Target, a DUF1902 domain-containing protein from Cyanophyceae: MERVVKNVSMVNPHRYKVEAFWDQDAEVWIAQSEDVAGLVTESPTLEELTLKLKQMIPELLVANHLITPNTRQSITFELTTRREEYISVA

Starting binder, a nanobody (VHH): QLQLVESGGGLVQAGGSMRLSCAASGSISRDVTGWHRQAPGKQRELVAAIIGRGTTYDDSVKGRFTISRDNTKNTVYLQMNSLKVEDTAVYYCARGDPDGNAQWYWGQGTQVTVSS

Co-folded model of the target and the binder:
């Protein structure tokens, strides 16, 4: 009975929602999340922001007791972005 | 050298409101600034934090507490409504790295006591 093949890696089915918005005055993307308590950060680019989020989200989920360390889980997050630009037509 | 000074704590009845202030000697526009609390015998926990217009809240205070800032005064506020006895703690203003890996720089703390 103990010889059952086990999946040692699983994808967490919950998709963590993160929103980012462009702050024109500071010239950065600001990220926050209702799904990941404690998540607030900034980056000048979405690429850099995404790298930060890949690091920060697992750490916050462990700190919030939502996942256990060393669970060999894949974590999925959805990044939604909003940027408003003003265009003058002369 | 950055210095953080908390004010506004005290004694309040459950269901009441209180506003904490955190004045900083330096700019707060680039770093995460926020509030942590520590109840007797418990670990210090994040309550709320802000950078720019971005905010985050611990689930236990969401909908009751509001963090805000006034850059002209270098001050971050925590408006606490519908206070519960469980909110009793020393509240620390803190400043940390937006990358989430930083050391937090701490103020001296202000006591908030919620009586039933």
């Amino acid at each position: 009975m103990e010889r059952v093949v086990k999946n040692v890696s699983m994808v967490n089915p919950h998709r963590y929602k993160v929103e980012a918005f462009w702050d024109q005055d500071a010239e950065v993307w600001i990220a926050q999340s209702e799904d990941v308590a404690g998540l607030v950060t900034e980056s000048p680019t979405l690429e850099e922001l995404t790298l930060k989020l890949k690091q920060m989200i697992p750490e916050l989920l462990v700190a919030n007791h939502l996942i256990t360390p060393n669970t060999r889980q894949s974590i999925t997050f959805e990044l939604t972005t909003r940027r408003e630009e003003y265009i003058s037509v002369a | 050298q950055l210095q953080l000074v908390e004010s506004g704590g005290g004694l309040v009845q459950a269901g009441g409101s209180m506003r904490l202030s955190c004045a900083a000697s330096g700019s707060i526009s680039r770093d995460v600034t926020g509030w942590h609390r520590q109840a007797p015998g418990k670990q210090r926990e994040l309550v709320a934090a802000i950078i720019g217009r971005g905010t985050t809240y611990d689930d236990s205070v969401k909908g009751r507490f509001t963090i805000s800032r006034d850059n002209t005064k270098n001050t971050v506020y925590l408006q606490m409504n519908s206070l519960k006895v469980e909110d009793t703690a020393v509240y620390y203003c803190a400043r940390g790295d937006p990358d989430g890996n930083a050391q937090w720089y701490w103020g001296q703390g202000t006591q908030v006591t919620v009586s039933s």

The site centred on target residues Gly38 to Glu42, where a loop ran into a strand. It also took in strand residues such as Phe21, Ile30 and Gln32, the loop residue Glu34, and a helical surface bearing Lys52, Met56, Leu60 and Ala63.

Numbering is sequential along each chain and follows no antibody scheme. All structures and binding effects were computed rather than measured, and may be mistaken. Each mutant was built from and compared with the incumbent, the best design up to that point.

## Mutant 1: p.Pro98Tyr

Tyrosine replaced the binder's CDR3 Pro98, which made a backbone hydrogen bond to target Thr41 and rested against Glu42. The edit was predicted to be very harmful. No reliable bound arrangement emerged, perhaps because proline's ring had shaped the loop for that bond.

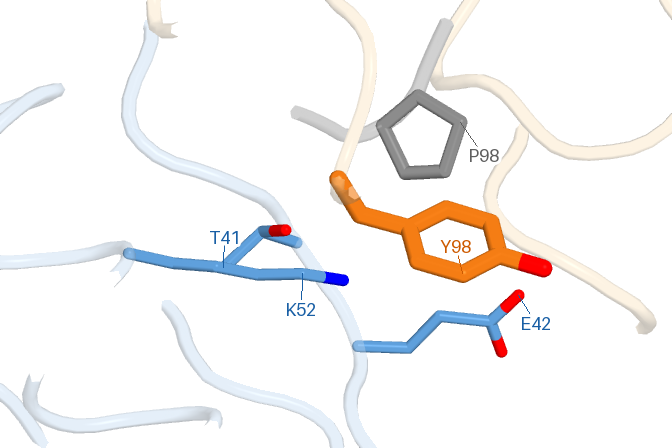
The p.Pro98Tyr edit, with the old side chain gray, the new one orange, and target Thr41, Glu42 and Lys52 blue. These views use one predicted model apiece and draw its polar contacts as dashes; some don't hold up in repeat predictions, and the text doesn't count them.

## Mutant 2: p.Gly54His

CDR2 Gly54, which grazed target Phe21, Ile30, Gln32 and Val40, became histidine. Predicted binding was sharply reduced. The binder could not be placed with confidence, suggesting too little room for a ring against these strands.

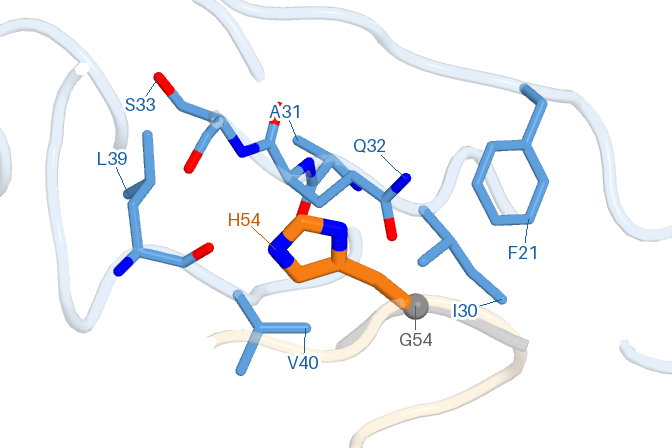
The p.Gly54His mutant laid onto the incumbent's pose, near target Phe21, Ile30, Gln32 and Val40.

## Mutant 3: p.Thr56Gln

Glutamine replaced CDR2 Thr56, which hydrogen-bonded to the backbone of target Gly38 and Leu39 and lay against both and Val40. The predicted effect was strongly negative. The complex became uncertain, possibly because glutamine's polar end reached too far to make the same bonds.

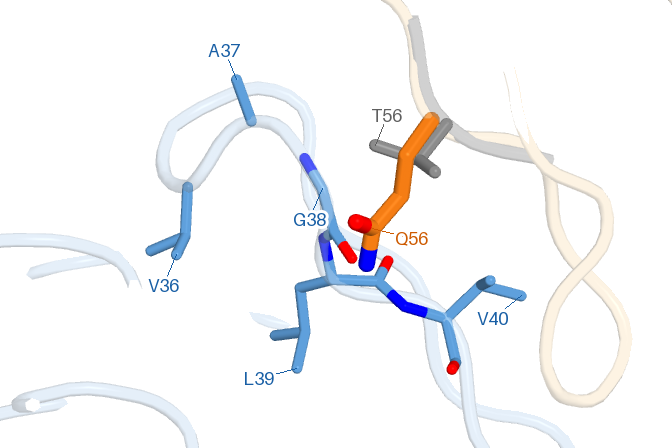
The p.Thr56Gln mutant on the incumbent's pose, beside target Gly38, Leu39 and Val40.

## Mutant 4: p.Tyr57Val

CDR2 Tyr57, in light contact with target Ala37 and Gly38, was changed to valine. This was expected to reduce affinity. No dependable pose was found, a result that such faint contacts did not explain.

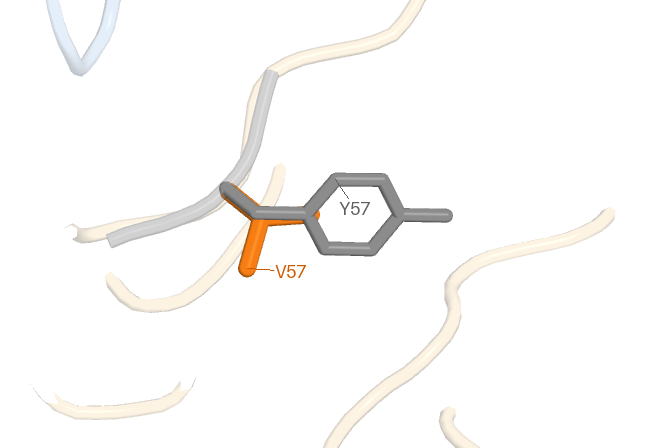
The p.Tyr57Val edit, with no target residue close enough to be drawn.

## Mutant 5: p.Gly52Val

Valine replaced CDR2 Gly52, which only brushed target Asp23 and Ile30. Predicted binding was essentially unchanged, and the edit was not kept. Val52 settled against target Asp23, Ala26 and Ile30, while binder Arg53 gained a salt bridge to Asp23. The cost of shielding a charge from water or adjusting the loop may have offset these contacts.

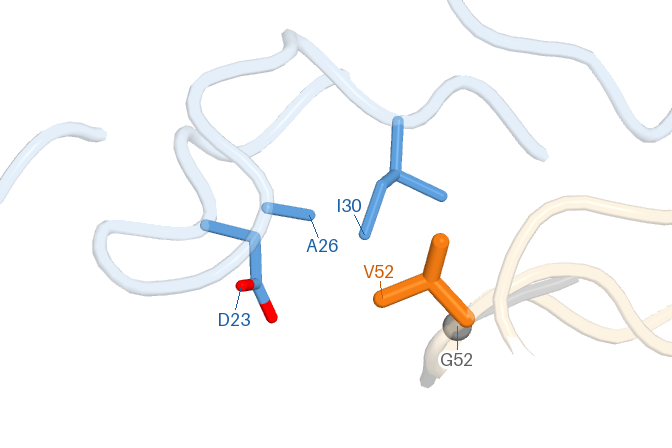
The p.Gly52Val edit with target Asp23, Ala26 and Ile30.

## Mutant 6: p.Thr55Pro

CDR2 Thr55, whose backbone hydrogen-bonded to target Gln32, became proline. A large loss of affinity was predicted. The binding geometry was unresolved. Proline lacks an amide hydrogen and restricts the backbone, and either property could have disrupted the bond.

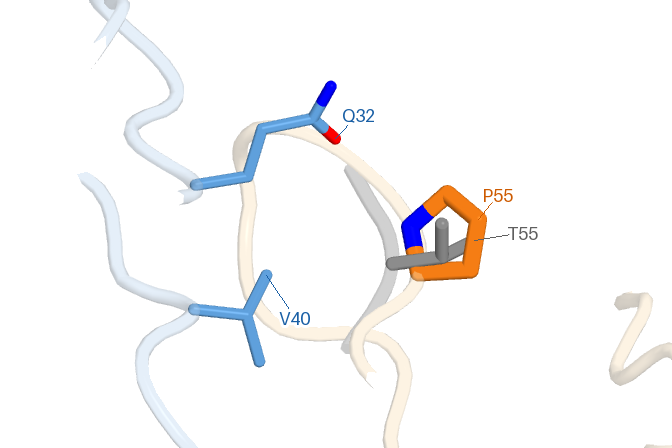
The p.Thr55Pro mutant on the incumbent's pose, near target Gln32 and Val40.

## Mutant 7: p.Val32Ala

This edit shortened CDR1 Val32, which leaned on target Val40, to alanine. It was predicted to be highly harmful. No convincing complex remained, suggesting that a lone methyl group covered this hydrophobic spot poorly.

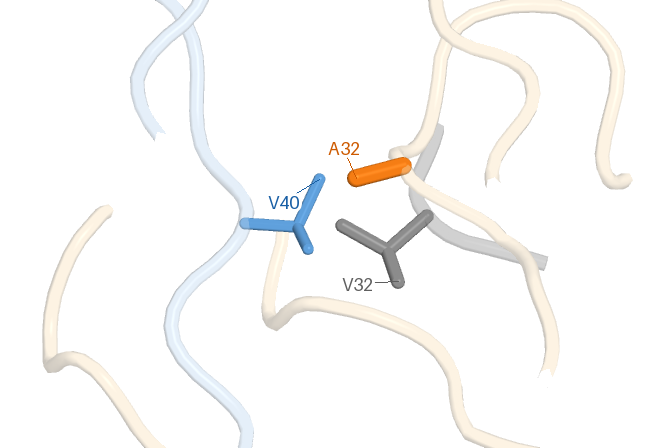
The p.Val32Ala edit with target Val40.

## Mutant 8: p.Gly52Ala

Binder Gly52, at the edge of contact with target Asp23 and Ile30, was next changed to alanine. Predicted binding was greatly reduced, and the pose was uncertain. Since the larger valine had been tolerated, simple crowding could not account for this.

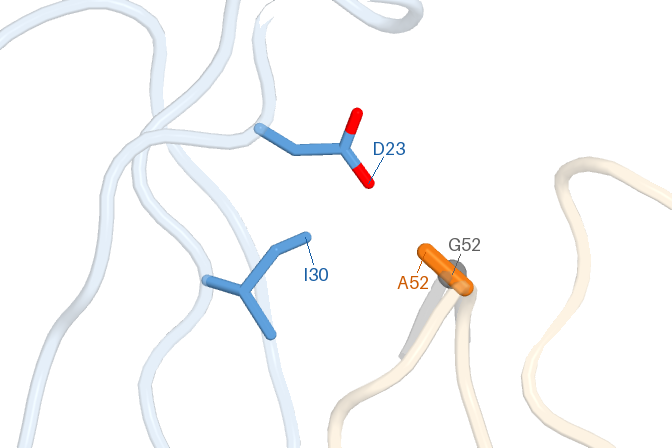
The p.Gly52Ala edit with target Asp23 and Ile30.

## Mutant 9: p.Thr56Asp

Aspartate replaced binder Thr56, the hydrogen-bond partner of the target backbone at Gly38 and Leu39. The edit was expected to reduce affinity severely. No trustworthy placement resulted. Charged aspartate cannot donate a hydrogen bond as threonine does, and probably suited the nearby carbonyls poorly.

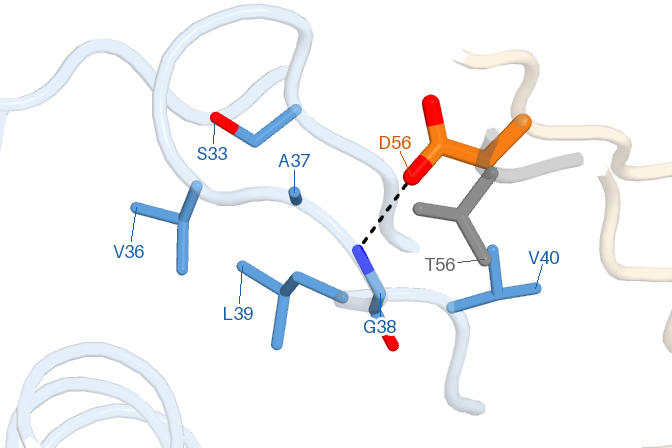
The p.Thr56Asp edit with target Ser33 and the loop from Val36 to Val40.

## Mutant 10: p.Ala102Leu

CDR3 Ala102, which had no consistent contact with the target, became leucine. Predicted binding was improved, and this mutant became the incumbent. Leu102 made no lasting contact either, so direct packing did not explain the gain, though an effect on loop shape was possible.

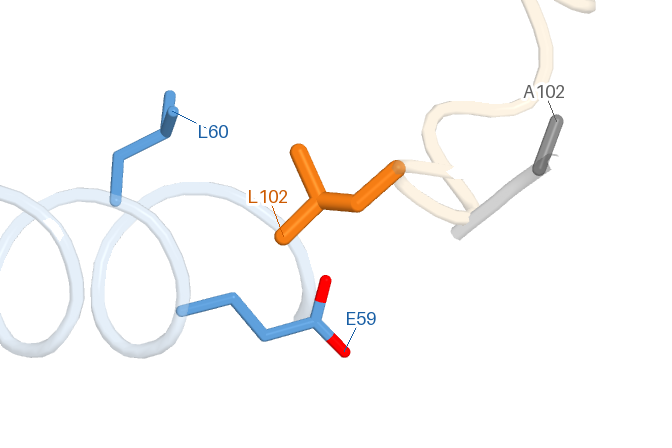
The p.Ala102Leu edit, with the old binder laid onto the new pose, near target Glu59 and Leu60.

## Mutant 11: p.Pro98Glu

Glutamate replaced binder Pro98, which retained its backbone bond to target Thr41 in the new incumbent. The predicted effect was markedly negative, with no clear docking position. Similar results for tyrosine and glutamate pointed to the loss of proline's rigidity as a shared cause.

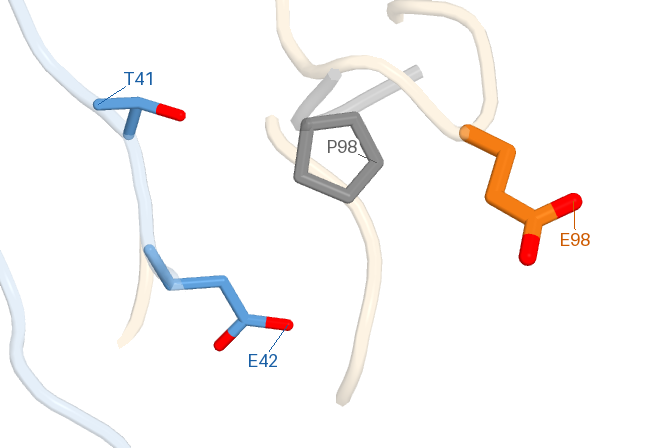
The p.Pro98Glu mutant on the incumbent's pose, beside target Thr41 and Glu42.

## Mutant 12: p.Asp99Gly

CDR3 Asp99, which formed a salt bridge with target Lys52, became glycine. Affinity was expected to fall steeply. The interface could not be modelled reliably, plausibly because glycine both removed the charge pair and loosened the loop.

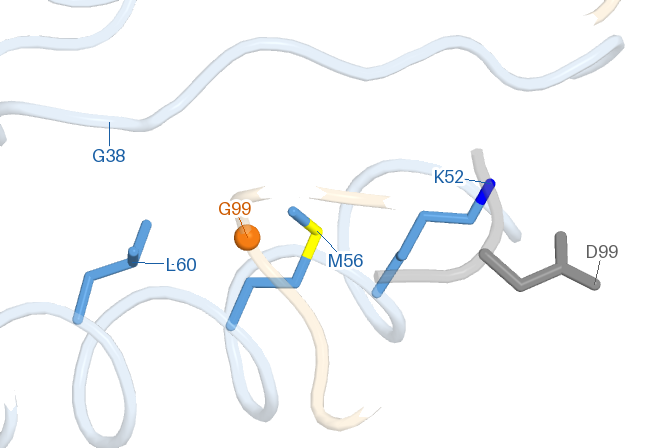
The p.Asp99Gly mutant on the incumbent's pose, with target Gly38, Lys52, Met56 and Leu60.

## Mutant 13: p.Gly54Lys

Lysine replaced binder Gly54, which skimmed target Phe21, Ile30, Gln32 and Val40. This was predicted to be severely harmful, and it left the pose in doubt. A flexible chain had fared like histidine's ring, so the position probably needed glycine's small size or unusual backbone angles.

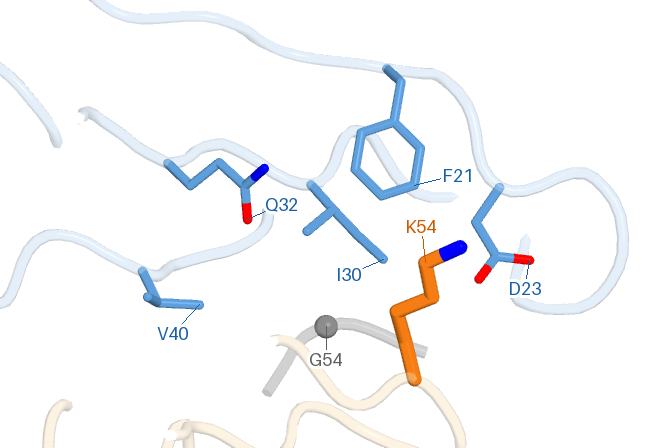
The p.Gly54Lys edit with target Phe21, Asp23, Ile30, Gln32 and Val40.

## Mutant 14: p.Thr56Val

Binder Thr56, now bonded to the backbone of target Gly38 and nestled against Gly38 and Val40, became valine. Predicted binding was heavily reduced, and no firm pose emerged. Valine has nearly threonine's shape but lacks its hydroxyl. Together with glutamine and aspartate, it implied a need for a short hydrogen-bond donor.

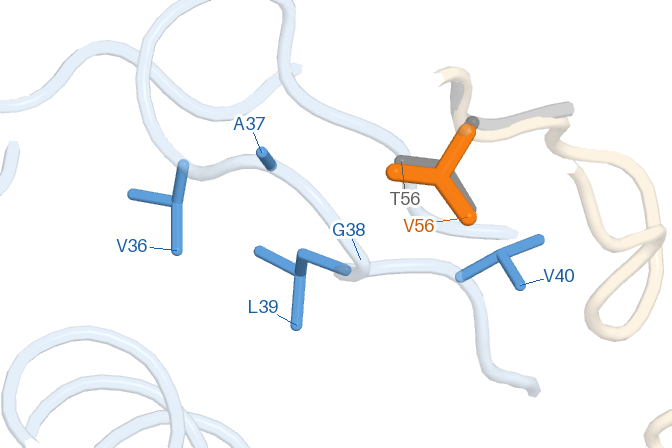
The p.Thr56Val mutant on the incumbent's pose, along target Val36 to Val40.

## Mutant 15: p.Asp99Trp

Tryptophan replaced binder Asp99, the charge partner of target Lys52. The predicted effect was large and negative. The binder's position was poorly defined. Both glycine and tryptophan removed the salt bridge, making its loss the likeliest common cause.

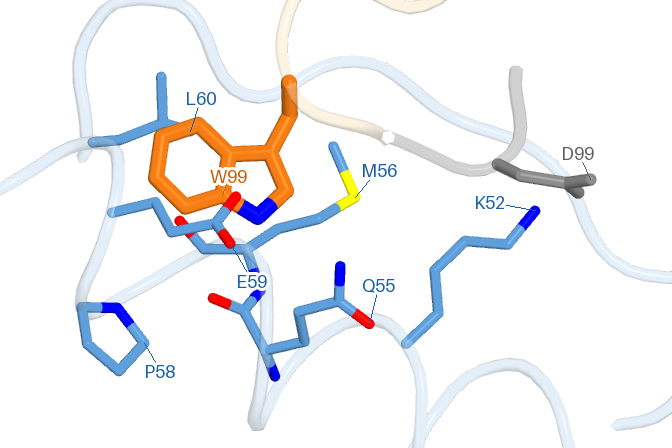
The p.Asp99Trp mutant on the incumbent's pose, near target Lys52, Met56, Glu59 and Leu60.

## Mutant 16: p.Ile51Leu

CDR2 Ile51, which lay across target Val40, Thr41 and Glu42, was exchanged for its isomer leucine. The edit was expected to enhance affinity greatly, and the mutant became the incumbent. Leu51 touched the same residues. Moving the branch point one carbon farther from the backbone may have allowed a closer or less strained fit.

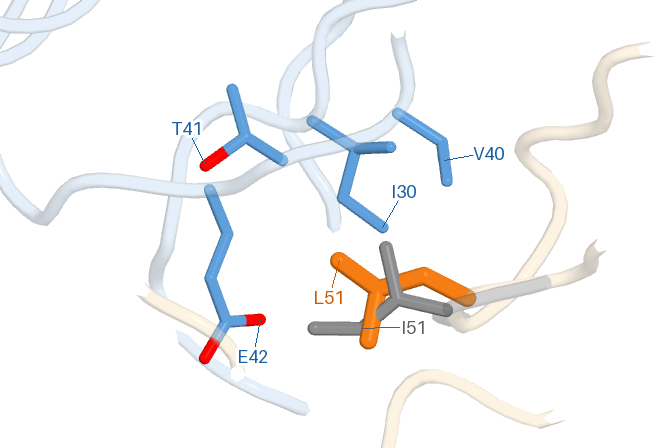
The p.Ile51Leu edit with target Ile30, Val40, Thr41 and Glu42.

## Mutant 17: p.Gly100Asn

Asparagine replaced CDR3 Gly100, which had no persistent target contact. The edit was predicted to be helpful and was carried forward. Asn100 only grazed target Met56, but binder Leu102 now rested on target Ala63, and binder Val32 regained its contact with target Val40. The benefit may therefore have been indirect, with a less flexible loop seating the binder better.

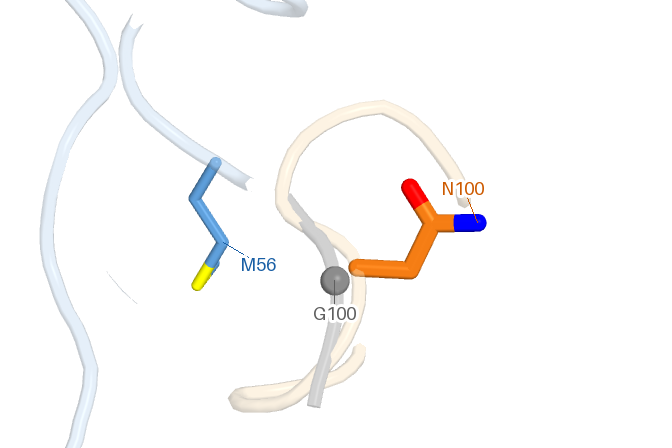
The p.Gly100Asn edit with target Met56.

## Mutant 18: p.Asn101Ala

Alanine replaced CDR3 Asn101, which sat against target Gly38, Met56 and Leu60 and hydrogen-bonded to the backbone of Val40. The edit was predicted to be harmless but offered no clear gain, so the incumbent stayed. Ala101 kept only the Leu60 contact. Asparagine's interactions may have done little more than repay the cost of taking its amide out of water.

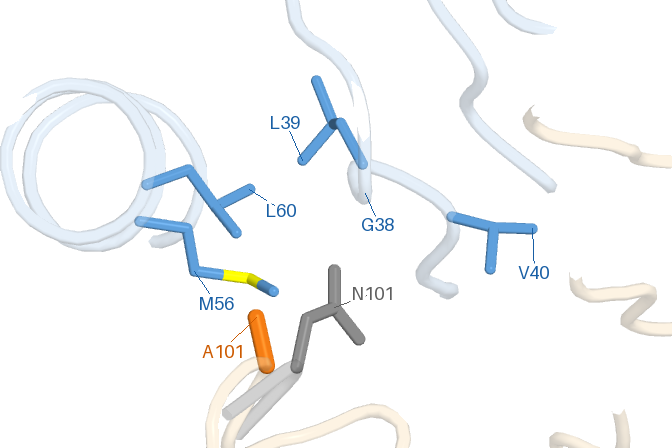
The p.Asn101Ala edit with target Gly38, Leu39, Val40, Met56 and Leu60.

## The resulting design

The best design overall was p.Ile51Leu/p.Gly100Asn/p.Ala102Leu. Its predicted binding was much improved over the start, and its interface was modelled with confidence.

Final sequence: QLQLVESGGGLVQAGGSMRLSCAASGSISRDVTGWHRQAPGKQRELVAAILGRGTTYDDSVKGRFTISRDNTKNTVYLQMNSLKVEDTAVYYCARGDPDNNLQWYWGQGTQVTVSS

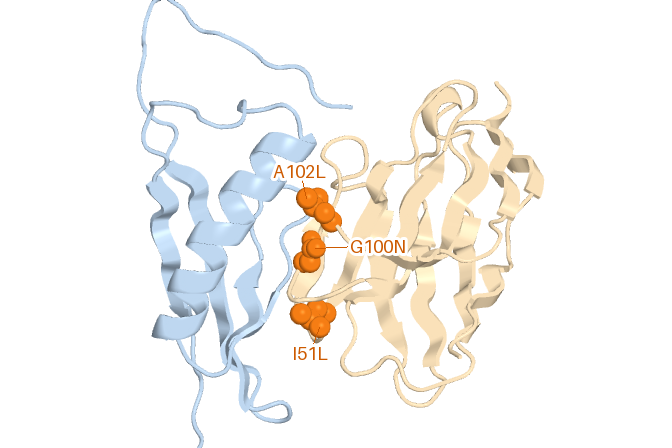
The whole final complex, with the target pale blue, the binder pale orange and the side chains of p.Ile51Leu/p.Gly100Asn/p.Ala102Leu as orange spheres.

The predictions favored a binder that covered target Val40 with aliphatic side chains, namely valine at binder position 32 and leucine at 51. Around these they favored precise polar contacts: the hydroxyl of binder Thr56 to the target backbone at Gly38, backbone bonds from binder Thr55 and Pro98 to target Gln32 and Thr41, and an acidic binder Asp99 opposite target Lys52. Binder Arg53 also engaged target Phe21 and Trp22, and framework Lys62 paired with target Glu34, though neither binder position was varied.

Toward the target's helical surface, asparagine was preferred at binder position 100 and leucine at 102, while 101 tolerated alanine. The predictions argued against adding bulk at binder Gly54, placing proline at 55, shrinking Val32 or Tyr57, and replacing Thr56, Pro98 or Asp99. Position 52 accepted valine but not alanine, so side-chain size alone was a poor guide there.